User: The target is the aminoacrylate peracid reductase RutC: MSVTRIDPEHRMSEAVIHNDTVYYTSVPENLDEDAEAQTANALAVIDKLLTRVGSDKSRILDATIFLVDKADFAAMNRAWDAWVSPGNAPVRCTVQASLMNPKYRVEIKIIAALNPA

The starting binder is a nanobody: QVQLQESGGGLVQAGGSLRLSCTTSGFTFSDSHMSWFRQAPGEEREFVGEIFIYIDRTRYADSVKGRFTISRDNAKNTFYLQMNSLKTEDTAVYYCARLKFGARSSDLSGYDPWGQGTQVTVSS

Here is the predicted structure of the unmutated complex.
């Protein structure tokens, strides 16, 4: 199967598709807001990308959540739980990590299946 | 203000061709998932085909595969349905629609907005 690169730049691609599987990393755009608001925003950004490529959040296979402050775990989960597709939760891990933009409180990496052809 | 406007419908003989247009405004067309649906009298709306504009990928209902083709013109914010080898069964009002971000394409409530529709009538 060929590799499709979405909006490739010199250092990275916005997303990559291979074998009906999309690889994507989402960051929040609302950088002055708290972890709950940033998580909700990053999840909405995921929704936008998935819709562009013919997928949706019910088809997410794996999610890795990078969270700057352990104290934000409940806040992040409030946004996640309001958003996640009922009955279709992906495998998920949450890891505390410093992020390269100091205003990011969260960053979310996903792997999702495309809708059947 | 988000708007969709279909055009190009009309009366055509079986075996003939028509091209429908859906002109859009008020949103980023190049990022969109756009679809064609149709509805015959007394029937529910039926999926015809879709285009994921950003990746230029199309998908069609089995009943129209090989006969209908979706294309787009990003400069005009317009996508098209080329209908060839038309059958009387293709008679319907044809609608274009945009899938809301995060919605499932199998769920009609996930589309907003819908166009007003354009009538296609295929005579024998």
């Amino acid at each position: 199967m060929s590799v499709t690169r979405i909006d490739p730049e010199h250092r990275m691609s916005e997303a990559v598709i291979h074998n009906d599987t999309v690889y994507y990393t989402s960051v929040p755009e609302n950088l002055d807001e708290d972890a709950e608001a940033q998580t909700a925003n990053a999840l909405a950004v995921i929704d936008k990308l998935l819709t562009r490529v013919g997928s949706d959040k019910s088809r997410i296979l794996d999610a890795t959540i990078f969270l700057v402050d352990k104290a934000d775990f409940a806040a992040m989960n409030r946004a996640w739980d309001a958003w996640v597709s009922p009955g279709n939760a992906p495998v998920r891990c949450t890891v505390q990590a410093s992020l390269m933009n100091p205003k990011y409180r969260v960053e979310i990496k996903i792997i999702a299946a495309l809708n059947p052809a | 203000q988000v708007q969709l406007q279909e055009s190009g419908g009309g009366l055509v003989q079986a075996g003939g061709s028509l091209r429908l247009s859906c002109t859009t405004s008020g949103f980023t067309f190049s990022d969109s998932h756009m679809s064609w649906f149709r509805q015959a009298p007394g029937e529910e709306r039926e999926f015809v085909g879709e285009i994921f504009i950003y990746i230029d990928r199309t998908r069609y209902a089995d009943s129209v595969k090989g006969r209908f083709t979706i294309s787009r013109d990003n400069a005009k914010n317009t996508f098209y349905l080329q209908m060839n080898s038309l059958k009387t069964e293709d008679t319907a009002v044809y609608y274009c629609a945009r899938l809301k971000f995060g919605a499932r394409s199998s769920d009609l409530s996930g589309y907003d907005p819908w166009g007003q529709g354009t009538q296609v009538t295929v005579s024998s």

How does it sit on the target?

Advisor: The predictions give it no reliable placement, so its contacts cannot be assigned. All structures and binding effects here are computed, and only experiments could confirm them. Residues are numbered sequentially along each chain, not by an antibody scheme.

User: What does Asp31Trp do in the binder's CDR1?

Advisor: It ranks lower than the start. A small acid becomes a bulky aromatic, but neither version docks convincingly, so contacts cannot explain the drop.

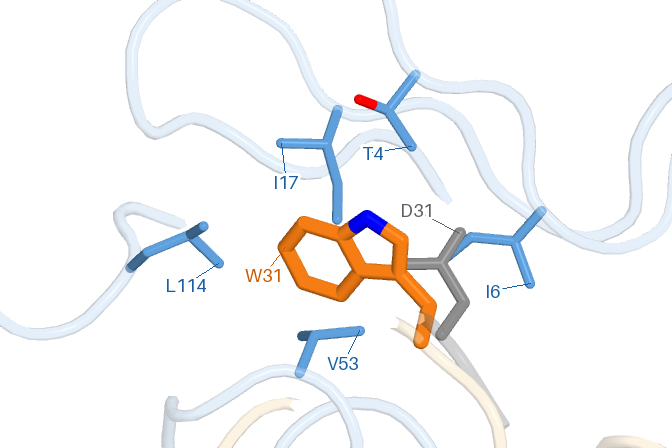
Asp31Trp, with the old binder laid onto the new pose, shows the old side chain in gray, the new in orange, and target residues including Ile6, Ile17 and Val53 in blue. Only one of the repeated predictions is pictured each time, with dashes for its possible hydrogen bonds; some don't hold up in repeat predictions, and the text doesn't count them.

User: And Ile55Val + Phe101Leu?

Advisor: Predicted affinity decreases. The pair shrinks hydrophobic side chains in CDR2 and CDR3. The pose stays uncertain, and the two effects cannot be separated.

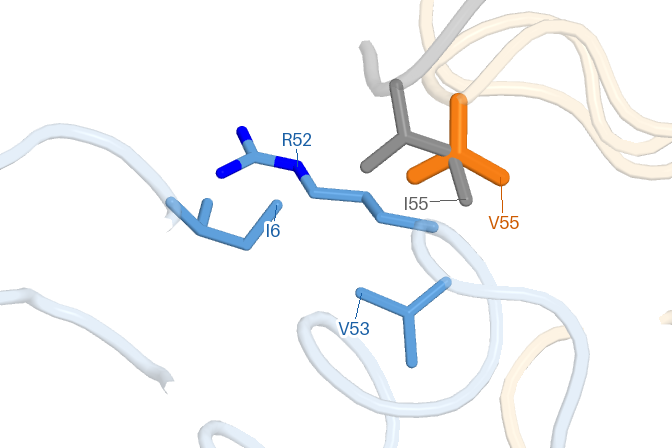
Ile55Val is shown with target Ile6, Arg52 and Val53.

User: What about Tyr54Phe in CDR2?

Advisor: It is predicted to be deleterious. The ring loses its hydroxyl, but without a dependable pose, no lost hydrogen bond can be identified.

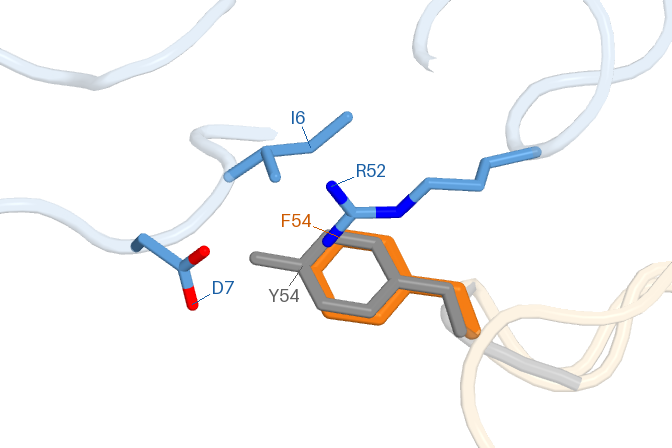
Tyr54Phe appears beside target Ile6, Asp7 and Arg52.

User: How does Phe52Thr + Gly102Leu fare?

Advisor: This mutant ranks below the start. CDR2 trades a ring for a small polar group, while CDR3 loses a flexible glycine. Either could matter, and the binder's placement remains unresolved.

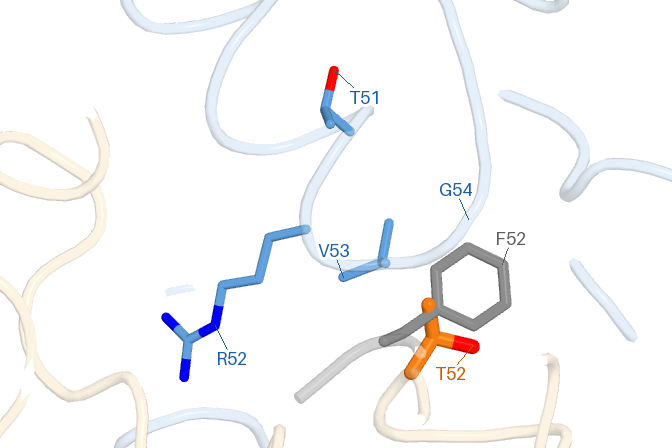
Phe52Thr is drawn with target Thr51, Arg52, Val53 and Gly54.

User: What happens with Asp31Leu?

Advisor: It is predicted to destabilize the complex. Both hydrophobic replacements remove a charge from CDR1, suggesting that the acid is useful, though neither yields a trustworthy interface.

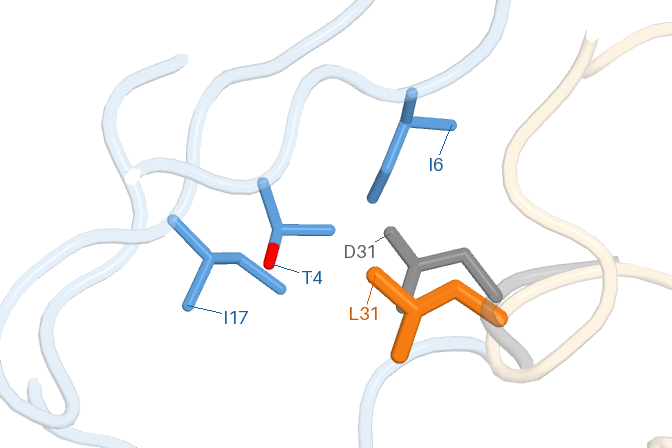
Asp31Leu is shown near target Thr4, Ile6 and Ile17, with the old binder laid onto the new pose.

User: And Ala103Gln in CDR3?

Advisor: Predicted affinity falls. A methyl group gives way to a longer, polar side chain, with no reliable contacts to show why that costs anything.

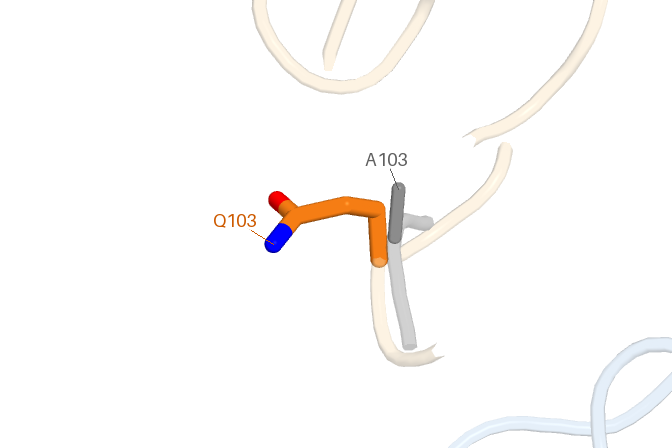
Ala103Gln appears with no target residue close enough to draw.

User: What does Tyr54Trp do?

Advisor: It ranks lower than the start. The larger ring may be harder to accommodate, but the docking is too uncertain to say.

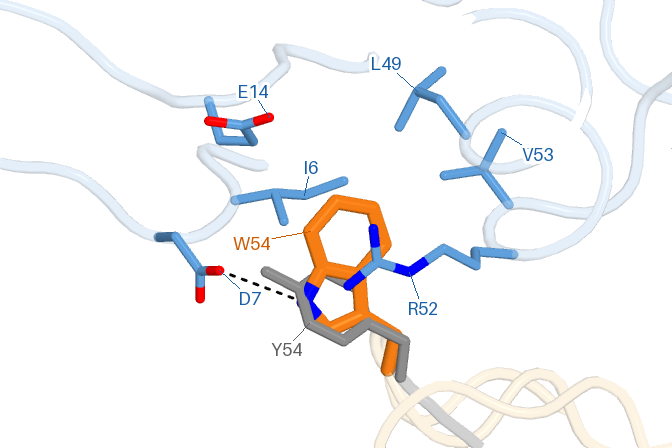
Tyr54Trp is shown among target residues including Ile6, Asp7, Arg52 and Val53.

User: How about Phe101Tyr + Ala103Arg?

Advisor: Together they are predicted to be deleterious. CDR3 gains a hydroxyl and a positive charge without settling on the target, and neither mutation can be blamed individually.

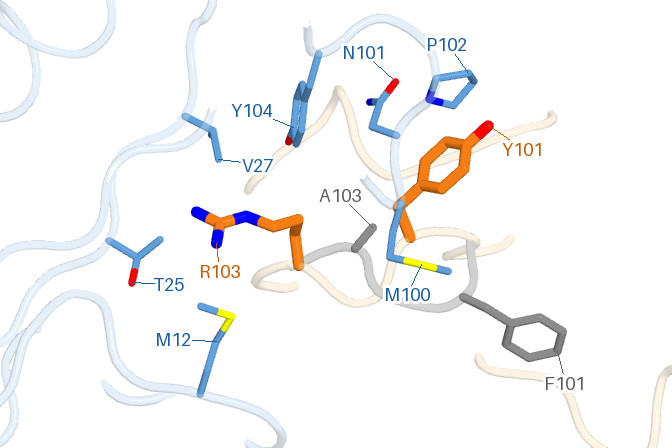
Phe101Tyr + Ala103Arg is drawn with target residues including Met12, Val27 and Met100, with the old binder laid onto the new pose.

User: And Ile55Gln?

Advisor: Predicted affinity decreases. This CDR2 position may prefer a hydrophobic side chain to an amide, although no credible pose supports that inference here.

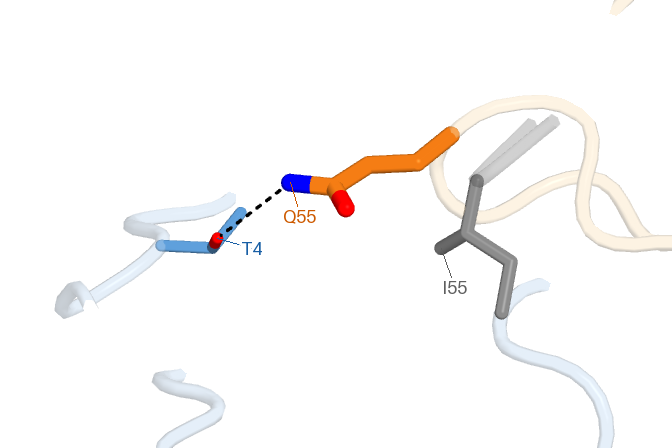
Ile55Gln appears near target Thr4, with the old binder laid onto the new pose.

User: What comes of Lys100Asn?

Advisor: It ranks lower, leaving the start as the running best. CDR3 loses a long, positively charged side chain, but its role is unclear while the binder cannot be placed.

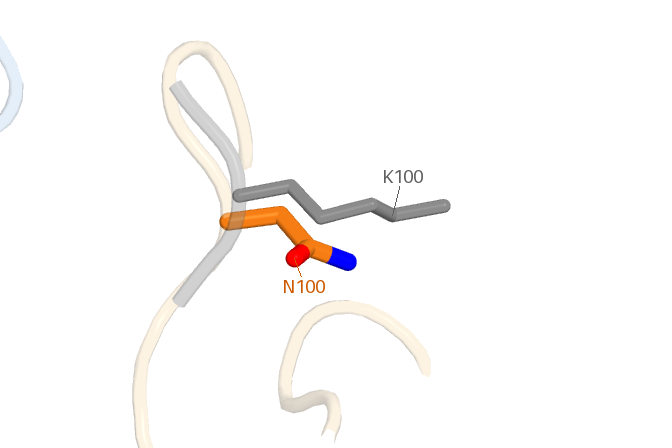
Lys100Asn is shown with no target residue within drawing distance.

User: What about Arg104Tyr, also in CDR3?

Advisor: It is predicted to stabilize the complex and becomes the running best. The binder now has a well-defined pose, in which Tyr104 rests against target Asp56 and Lys57 and hydrogen-bonds to target Ser85. A ring can lie along a lysine's hydrocarbon stem while its hydroxyl reaches a polar partner. Arginine may have suited this spot less well because it shares the lysine's charge.

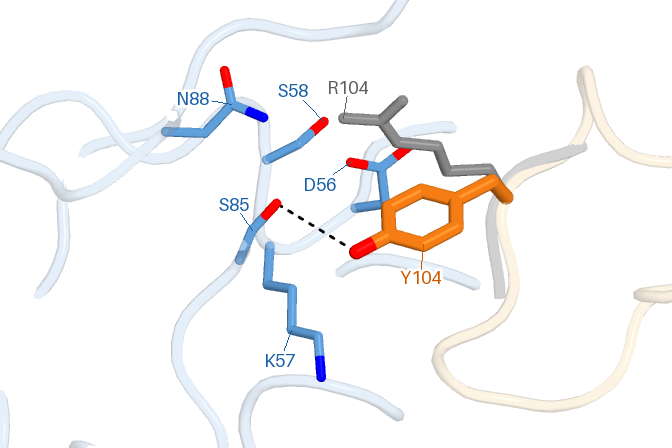
Arg104Tyr is shown with target Asp56, Lys57, Ser58, Ser85 and Asn88.

User: With Tyr104 carried forward, what does His33Leu do?

Advisor: Predicted affinity drops sharply. His33 in CDR1 only grazes target Thr51, yet with leucine the pose becomes unreliable. So light a contact does not explain the size of the loss. The histidine might instead help arrange the binder's own loops.

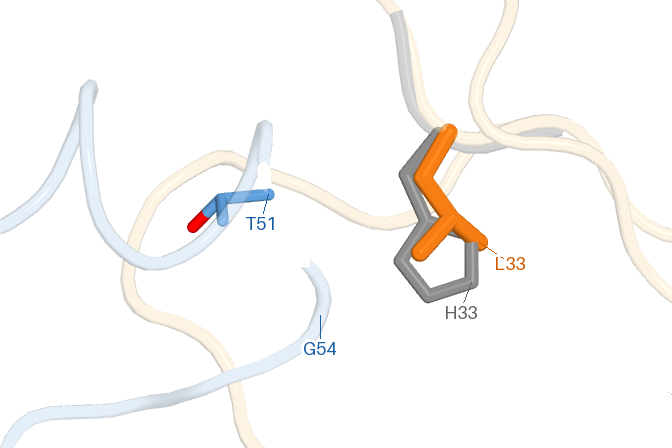
His33Leu appears with target Thr51 and Gly54, with the mutant laid onto the earlier design's pose.

User: And Phe101Leu as a single mutation?

Advisor: It ranks far below the running best. The binder's Phe101 lies against Lys48 and Thr51 on a target helix, and leucine leaves no dependable pose. A broad, flat ring probably covers that surface in a way a smaller, branched side chain cannot.

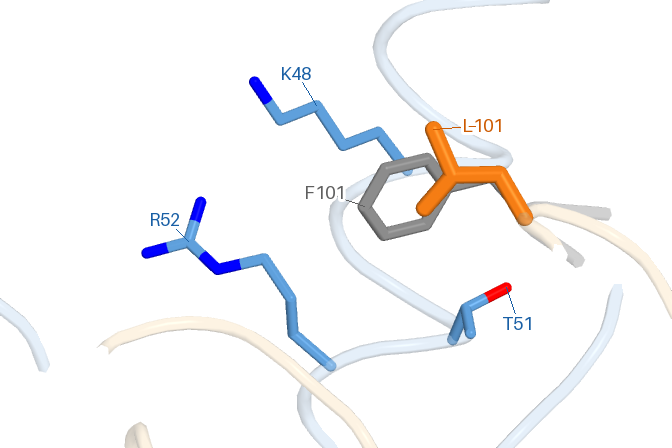
Phe101Leu is drawn beside target Lys48, Thr51 and Arg52.

User: How does Phe52Leu + Gly102Asn compare?

Advisor: It is predicted to be strongly deleterious. In the running best, Phe52 sits against target Gly54, and the backbone of Gly102 hydrogen-bonds to target Thr51. The mutant can no longer be placed with confidence. Glycine may permit the close approach that this bond needs, which would also fit the earlier Gly102Leu pair. Both pairs change binder position 52 as well, however, so the cause is not isolated.

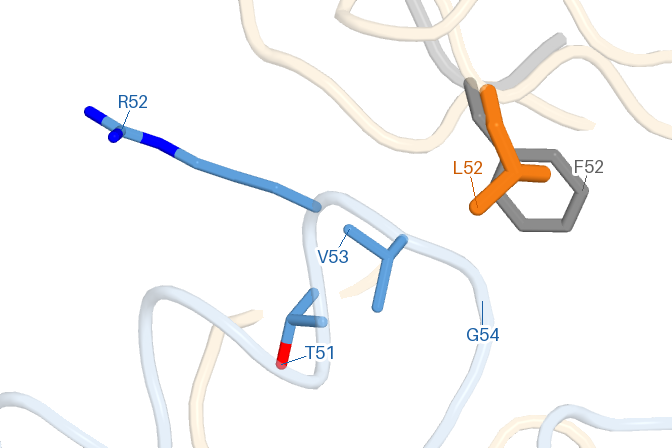
Phe52Leu is shown with target Thr51, Arg52, Val53 and Gly54.

User: What about Phe52Ile + Phe101Tyr?

Advisor: Predicted affinity increases, and both join Tyr104 in the running best. Ile52 keeps phenylalanine's contact with target Gly54 and adds target Val53, while Tyr101 still covers target Lys48 and Thr51.

Elsewhere, binder Tyr54 gains a hydrogen bond to the backbone of target Asp7, and binder Ile55 meets target Ile17. In exchange, binder Asp31 loses its salt bridge to target Lys48, and binder Leu99 loses contact with target Thr51. The pair may let CDR2 seat more snugly while CDR3 keeps its ring, but neither mutation can take the credit alone.

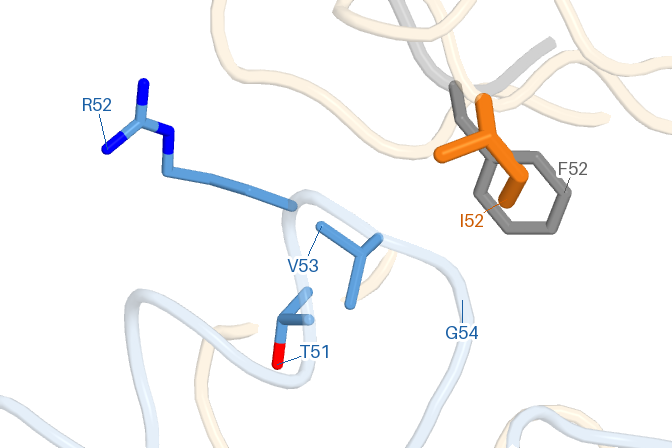
Phe52Ile is shown with target Thr51, Arg52, Val53 and Gly54.

User: On that background, what does Tyr54Leu do?

Advisor: It is predicted to be beneficial and is kept. Tyr54 touches target Ile6 and hydrogen-bonds to target Asp7, including its backbone. Leu54 gives up that bonding and nestles against target Ile6 and Arg52, while binder Leu99 regains target Thr51.

Compact aliphatic packing may be worth more here than hydrogen bonds that must compete with water. That fits the lower ranks of phenylalanine and tryptophan at this position, though those mutants have the starting background.

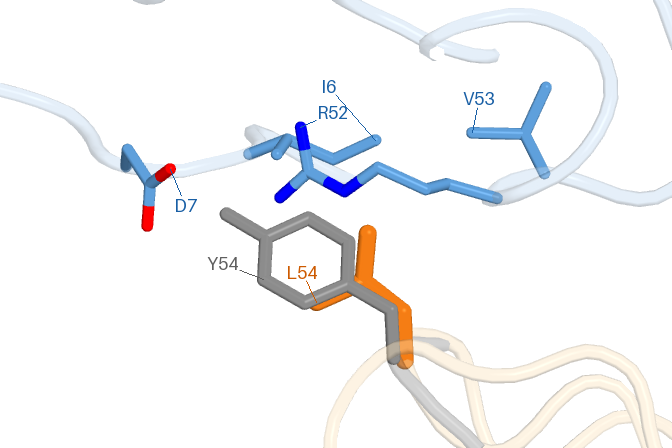
Tyr54Leu appears with target Ile6, Asp7, Arg52 and Val53.

User: Which design ranks highest overall?

Advisor: Phe52Ile + Tyr54Leu + Phe101Tyr + Arg104Tyr, which ranks far above the start and has a confidently predicted interface. Its sequence is: QVQLQESGGGLVQAGGSLRLSCTTSGFTFSDSHMSWFRQAPGEEREFVGEIIILIDRTRYADSVKGRFTISRDNAKNTFYLQMNSLKTEDTAVYYCARLKYGAYSSDLSGYDPWGQGTQVTVSS

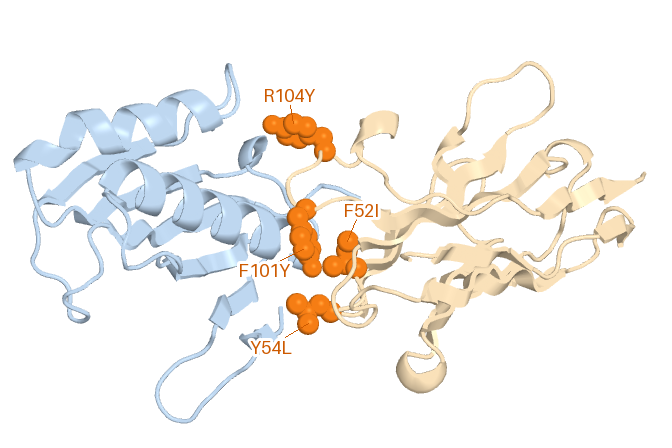
The whole final complex shows the target in pale blue and the binder in pale orange, with side chains that differ from the start as orange spheres.

User: So what does this target want from a binder?

Advisor: The predictions favor a binder that covers the helix around target Lys48 to Val53 and the surface beside it. In CDR3, that means an aromatic at 101 over target Lys48 and Thr51, with Leu99 and the Gly102 backbone also meeting that threonine. It also means tyrosine at 104 against target Asp56 and Lys57, the single mutation with which a defined pose first appears.

In CDR2, they favor branched aliphatic side chains: Ile52 on target Val53 and Gly54, Leu54 on target Ile6 and Arg52, and Ile55 on target Ile17 and Val53. Polar contacts complete the modelled interface. Binder Asp31 and Arg57 form salt bridges with target Arg52 and Asp20, respectively, and binder Arg59 hydrogen-bonds to the backbone of target Pro116.

The predictions argue most strongly against leucine at binder positions 33 and 101. Replacing Gly102 also looks risky, though that evidence comes only from paired mutations. On the starting background, they also disfavor hydrophobic residues at 31, phenylalanine or tryptophan at 54, glutamine at 55 or 103, and asparagine at 100.